Designing a minibinder against a bacterial SUF system NifU family protein

How can a small helical protein cover exposed hydrophobic side chains while also satisfying the charged and polar groups that lie among them? That was the problem at this site on a bacterial SUF system NifU family Fe-S cluster assembly protein. Burying phenylalanine or leucine is generally favorable, but a neighboring lysine, arginine or glutamine that loses its water needs a new partner.

Target sequence: MTAGKPAGIPEPQLDDLYQEIIFDHYRSPRNKGPMPDAMVSCQQDNPFCGDEITVELKVADGVVSDLMFDGRGCSISQASASMMTEELQGKPVDEALEFAAHFRGLMQGKDDDGEWDELGDLEALKGVTKFAVRVKCATLAWSTFAEAAGQASHDG

Starting binder, 67 residues: PLKEEEYKEVARIEGMSERTAMSLWLLFDGFSADEILENLEESKFSEEQKALVRRFARGYKEIEARQ

Co-folded model of the target and the binder:
Amino acid sequence: MTAGKPAGIPEPQLDDLYQEIIFDHYRSPRNKGPMPDAMVSCQQDNPFCGDEITVELKVADGVVSDLMFDGRGCSISQASASMMTEELQGKPVDEALEFAAHFRGLMQGKDDDGEWDELGDLEALKGVTKFAVRVKCATLAWSTFAEAAGQASHDG
Amino acid sequence: PLKEEEYKEVARIEGMSERTAMSLWLLFDGFSADEILENLEESKFSEEQKALVRRFARGYKEIEARQ
Repeated sequence: MTAGKPAGIPEPQLDDLYQEIIFDHYRSPRNKGPMPDAMVSCQQDNPFCGDEITVELKVADGVVSDLMFDGRGCSISQASASMMTEELQGKPVDEALEFAAHFRGLMQGKDDDGEWDELGDLEALKGVTKFAVRVKCATLAWSTFAEAAGQASHDG
Repeated sequence: PLKEEEYKEVARIEGMSERTAMSLWLLFDGFSADEILENLEESKFSEEQKALVRRFARGYKEIEARQ
């Protein structure tokens, strides 16, 4: 039915973008660097933002035993990649792929009240959903992981 | 693109909180001021939020012009 509220609302909330967590992962990325003995190495880019993410991993006994990212990009893509490595390392590959698909769906606006609360540091990226061109930055590492994990599963 | 520390100057120019300017810098890192504005219409921001982003872009243009 109706009726937007008039002006008088204070400076709009950007609370869904938790800047301190994003800065921490951007300035002090986890698991960033080469993996010389990687089982799989995949790279994807986003030419609109200039992001370029490499994901390298090993699988042992069906588990993502080692996971690294490298590359360059905006603060969002780097922070998301850093958070991804902490979240997915140590998971069974199938669970990691399900988690990655779930996160990518949330970033693409699938309605999901409350599920952000269960994602730890990744909740810091919720506000990115309002700016579609930045969503690709937040999901690039996760797409690259899904490709890499798919290749590693065929080897095993 | 706006350097990381320059969001504080945007906050000063436009009279917005440093917390807000920092969040906008994180979101728009790597974009020029014009690219921010070009993509704003398709965003899911409210009209009040769009007004805030335009203020940010205005201050950012001023910093770009200092080059």

All structures and outcomes here were computed by a model that judged the interface, and none was measured.

At the start, the binder's second helix lay against target L14, Q19, I22, F23, V128 and F131, and the loop after it reached target S75 and R134. A script chose the replacements, always in the binder. Each trial was made on the best design so far, called the working design, and compared with it.

Trial 1. Replacing R to A at position 19, F to Y at position 31 and E to L at position 48 was predicted to impair binding. Binder R19 had formed a salt bridge with target E20, binder F31 had rested against target F131, V133 and R134, and binder E48 had only grazed target P12. The variant could not be placed reliably, so a lost charge pair and a poorly accommodated hydroxyl remained only possible causes.

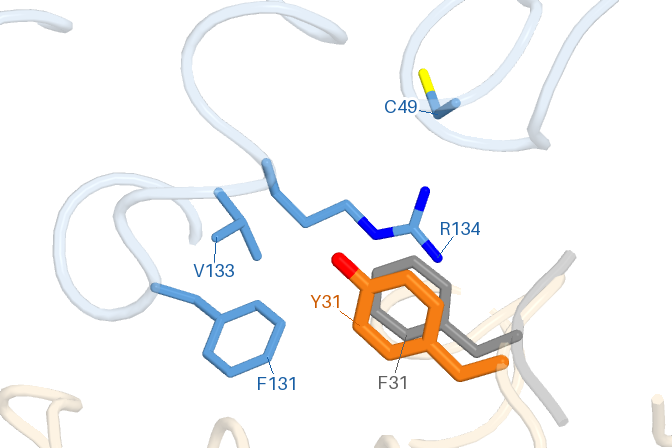
F to Y at binder position 31, with the old side chain in gray, the new one in orange, and target C49, F131, V133 and R134 in blue. Here and below, any dashes link polar atoms that lie close in one sampled model; a bond that most other predictions lack is treated as absent in the text.

Trial 2. The single replacement D to I at position 29 ranked worse. This loop aspartate had touched target C74 and hydrogen-bonded to target S75, while its backbone bonded to target R134. No dependable binding geometry emerged for the variant. An isoleucine side chain cannot make hydrogen bonds, and its branching may also have suited the loop poorly.

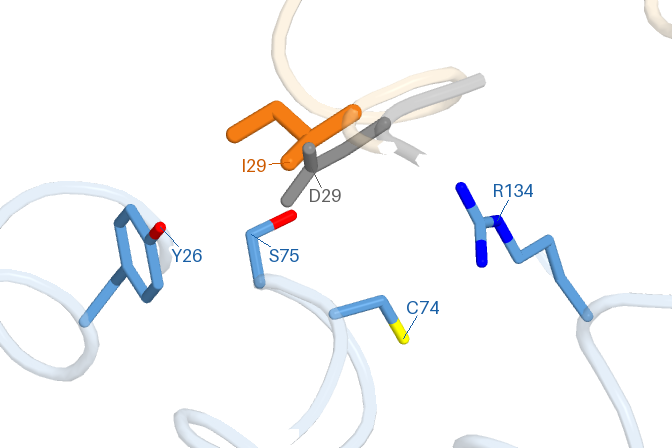
D to I at binder position 29, beside target Y26, C74, S75 and R134.

Trial 3. Together, F to L at position 31 and N to H at position 39 were predicted to stabilize the complex. In the loop, binder L31 kept target F131 and R134 but let go of V133. On the third helix, binder H39 met target F131 and V133, as the asparagine had, and elsewhere binder Q49 gained contact with target L14. The pair may have fitted this hydrophobic patch more closely, though their contributions were not separated. Both entered the working design.

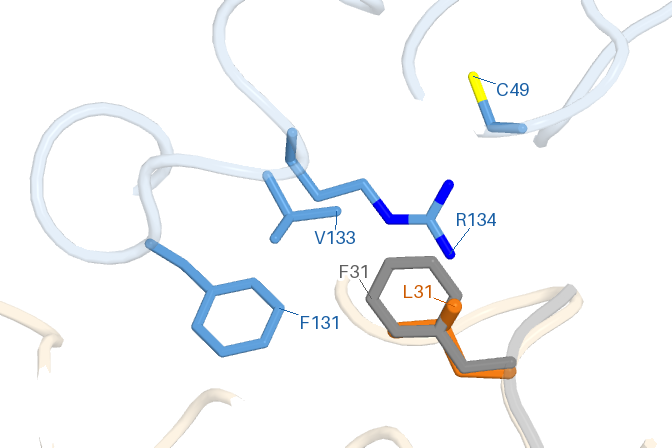
F to L at binder position 31, near target C49, F131, V133 and R134.

Trial 4. A variant with L to F at position 24, W to F at position 25 and Q to E at position 49 was predicted to bind better. On the second helix, binder F24 stayed against target L14, and the ring at position 25 moved from target Y26 to F23. On the fourth helix, binder E49 traded a hydrogen bond to the backbone of target Q13 for a salt bridge with target K130. Binder F45 also reached target L14. Either the packing or the charge pair could have helped, and all three replacements were carried forward.

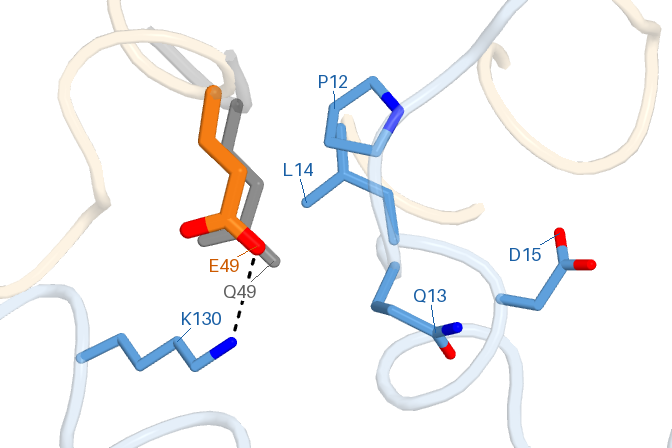
Q to E at binder position 49, with target P12, Q13, L14 and K130.

Trial 5. Combining L to R at position 26 with L to V at position 31 was computed to be strongly unfavorable. Binder L26 had covered target I22 and F23, and binder L31 had touched target F131. The model found no convincing placement for the variant. A charge on a hydrophobic patch was a plausible cause, although the shorter valine may have added to the loss.

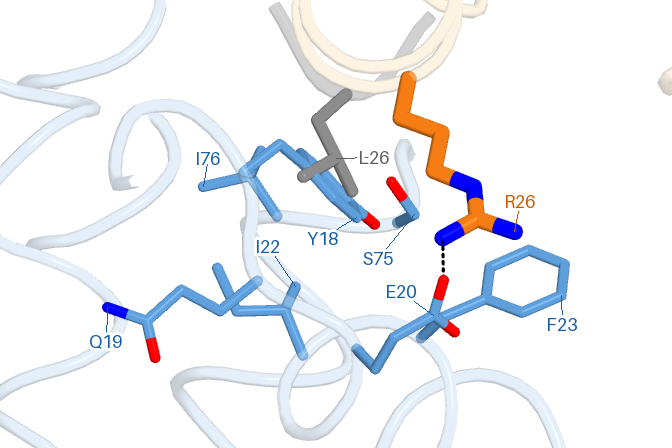
L to R at binder position 26, among target Q19, I22, F23 and S75.

Trial 6. With F to W at position 28, the design ranked far worse. Tryptophan at the end of the second helix still lay against target F131, and its backbone gained a hydrogen bond to target R134. Binder D29 gained one to target S75, while binder F45 lost target L14. The larger ring may have disturbed its neighbors, but these contacts did not account for so large a drop.

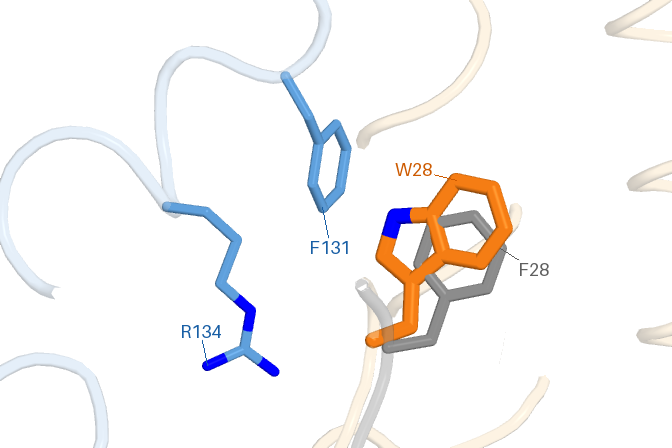
F to W at binder position 28, next to target F131 and R134.

Trial 7. The pair L to I at position 27 and H to N at position 39 was predicted to destabilize the complex greatly. Binder I27 kept target F131 and the backbone bond to target R134 but lost target L17, while binder N39 kept the histidine's partners. Binder L26 lost target F23 and binder F45 lost target L14, although binder D29 gained a bond to target S75. Isoleucine branches close to the backbone and may have shifted the helix, but it was not tested alone.

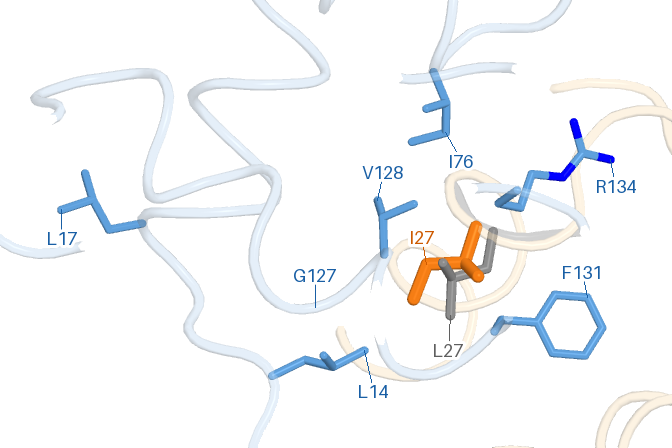
L to I at binder position 27, with target L17, V128, F131 and R134.

Trial 8. Making R to S at position 19 along with F to V at position 28 was computed to be unfavorable. Binder R19 had no stable partner at this stage, whereas serine hydrogen-bonded to target Q19. Valine still touched target F131 and added a backbone bond to target R134, and binder D29 gained polar contacts with target S75 and R134. Losing the broad aromatic surface may have outweighed these gains.

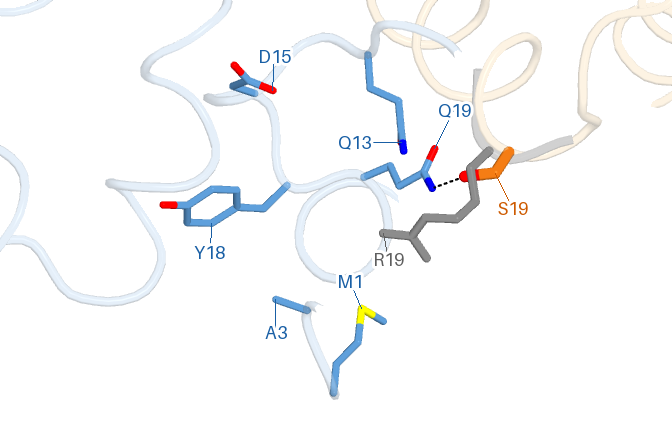
R to S at binder position 19, near target Q13, D15, Y18 and Q19.

Trial 9. On its own, E to Q at position 49 was predicted to impair binding. Glutamine touched target P12 and bonded to the backbone of target Q13, giving up contact with target L14 and the salt bridge to target K130. Because the two side chains are nearly the same size, the result suggested that the charge mattered and had contributed in trial 4.

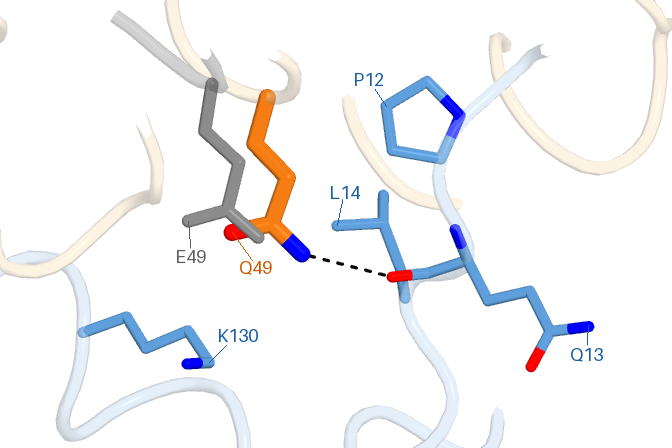
E to Q at binder position 49, beside target P12, Q13, L14 and K130.

Trial 10. The design carrying M to R at position 22 and L to I at position 27 was predicted to bind much worse. Binder R22 kept target F23, reached Q19 and paired with E20, while binder R19 paired with target D16. However, binder I27 again lost target L17, binder F24 and F45 lost target L14, and binder S17 lost its backbone bond to target E11. New salt bridges apparently could not repay the disrupted packing.

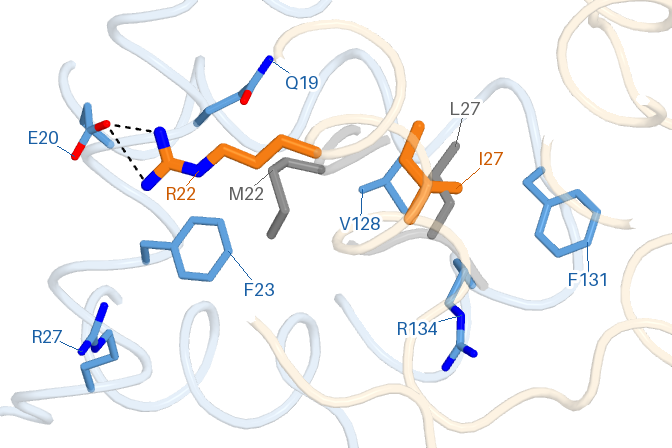
L to I at binder position 27 and M to R at position 22, with target Q19, E20, F23, F131 and R134.

Trial 11. The replacement R to E at position 58 ranked better. Neither residue at this fourth-helix position held a lasting contact with the target, though binder L31 newly reached target F48. The effect was presumably indirect, perhaps through overall charge or a small shift in the fold. E58 joined the working design.

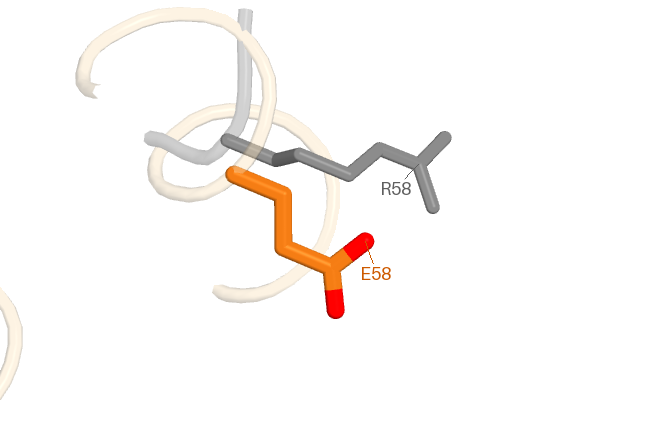
R to E at binder position 58, with no target residue near enough to be drawn.

Trial 12. Introducing L to E at position 27 and E to F at position 48 was predicted to impair binding severely. Binder L27 had sat against target F131, whereas binder E48 had merely brushed target P12. The variant's position on the target was uncertain. The cost of burying a carboxylate was the likelier explanation, though the added phenylalanine could not be excluded.

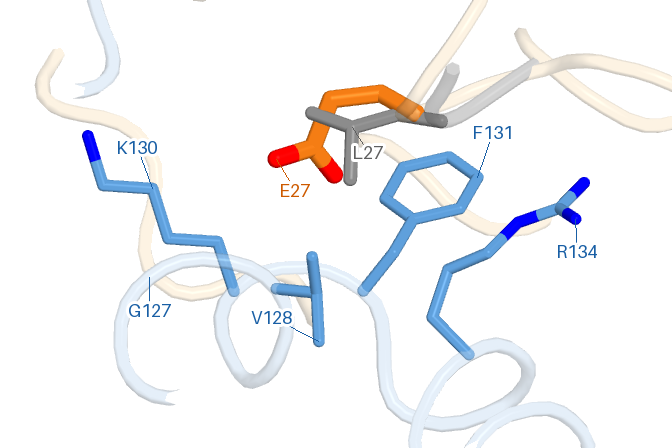
L to E at binder position 27, near target V128, K130, F131 and R134.

Trial 13. The combination of E to D at position 6, D to G at position 29 and E to Q at position 49 ranked far worse. Position 6, on the first helix, had no regular target partner before or after, and binder G29 kept the backbone bond to target R134. Binder Q49 lost the salt bridge to target K130. Among mixed changes elsewhere, binder S23 lost target L14 and binder L31 lost target F48. The missing charge echoed trial 9, and glycine may also have loosened the loop.

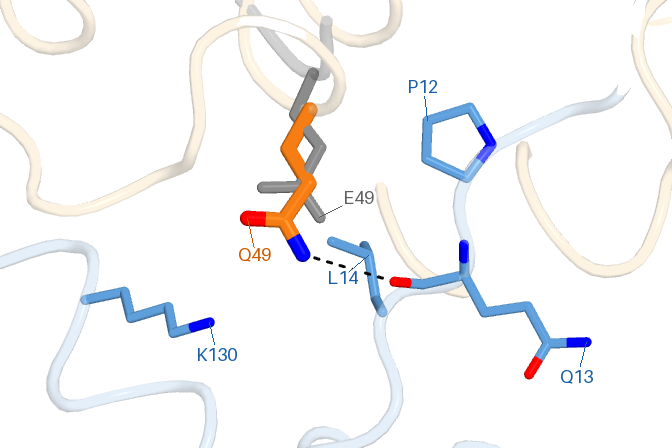
E to Q at binder position 49, shown with target P12, Q13, L14 and K130.

Trial 14. Taken together, T to N at position 20, L to A at position 27 and F to Q at position 28 were computed to be highly unfavorable. Binder T20 had hydrogen-bonded to target E11, and binder L27 and F28 had both covered target F131. No trustworthy complex was obtained, plausibly because so much nonpolar surface had been removed from the second helix.

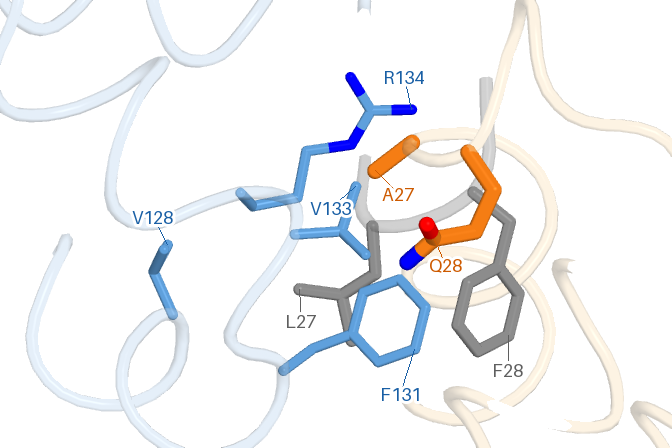
L to A at binder position 27 and F to Q at position 28, overlaid on the earlier design's pose, with target V128, F131, V133 and R134.

Trial 15. By itself, H to I at position 39 was predicted to destabilize the complex markedly. Isoleucine touched target F131 and V133 just as histidine had, so the contacts left the result unexplained. A flat, partly polar ring may have suited this spot better than a branched hydrocarbon.

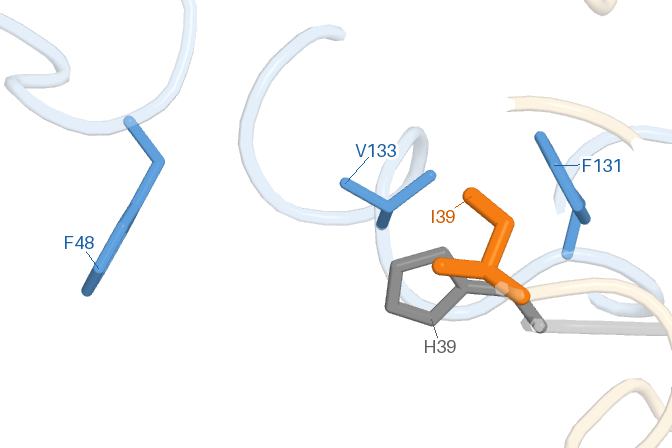
H to I at binder position 39, next to target F48, F131 and V133.

Trial 16. With L to Y at position 26 and L to D at position 27, the variant was predicted to bind far worse. Binder L26 had lain against target Q19, I22 and F23, and binder L27 against target F131. The model could not settle on a bound arrangement. As in trials 5 and 12, one of these leucines had given way to a charge, though the bulk of tyrosine may also have interfered.

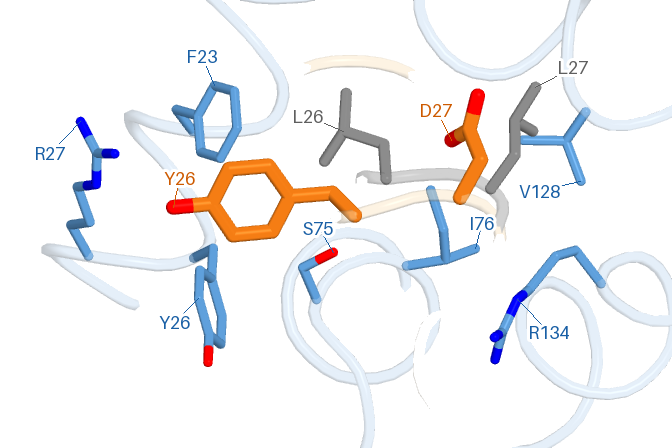
L to Y at binder position 26 and L to D at position 27, overlaid on the earlier design's pose, with target F23, S75, I76, V128 and R134.

The best design overall was the working design from trial 11, which ranked far better than the start and had a confidently predicted interface. It carried L to F at position 24, W to F at position 25, F to L at position 31, N to H at position 39, Q to E at position 49 and R to E at position 58.

Final binder: PLKEEEYKEVARIEGMSERTAMSFFLLFDGLSADEILEHLEESKFSEEEKALVRRFAEGYKEIEARQ

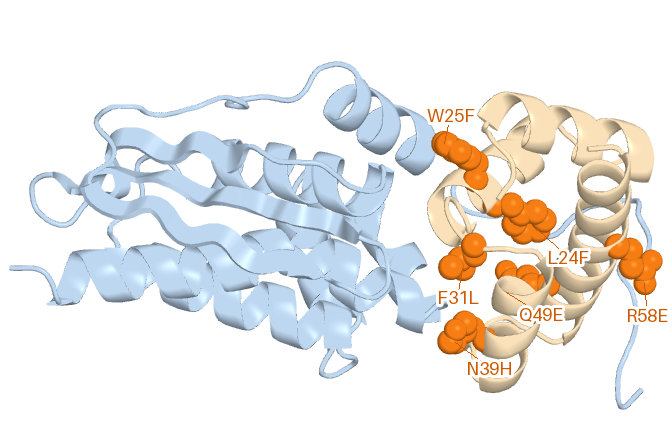
The whole final complex, with the target in pale blue, the binder in pale orange and the side chains that differ from the start as orange spheres.

The predictions favored a closely fitted hydrophobic face on the binder's second helix: F24 against target L14, M22, F25 and L26 against target F23, and L27 and F28 against target F131. Binder L31, H39 and F45 completed the cover around target F131. Single replacements supported phenylalanine over tryptophan at position 28 and histidine over isoleucine at position 39, while the evidence for the leucines and for F24 and F25 came from combined changes.

Around that face, the predictions favored aspartate in the loop at position 29, glutamate at position 49 to pair with target K130, and glutamate at position 58, away from the interface. They argued against charges at positions 26 and 27, a smaller or beta-branched residue at 27, a larger or smaller one at 28, and new polar contacts gained at the expense of hydrophobic packing.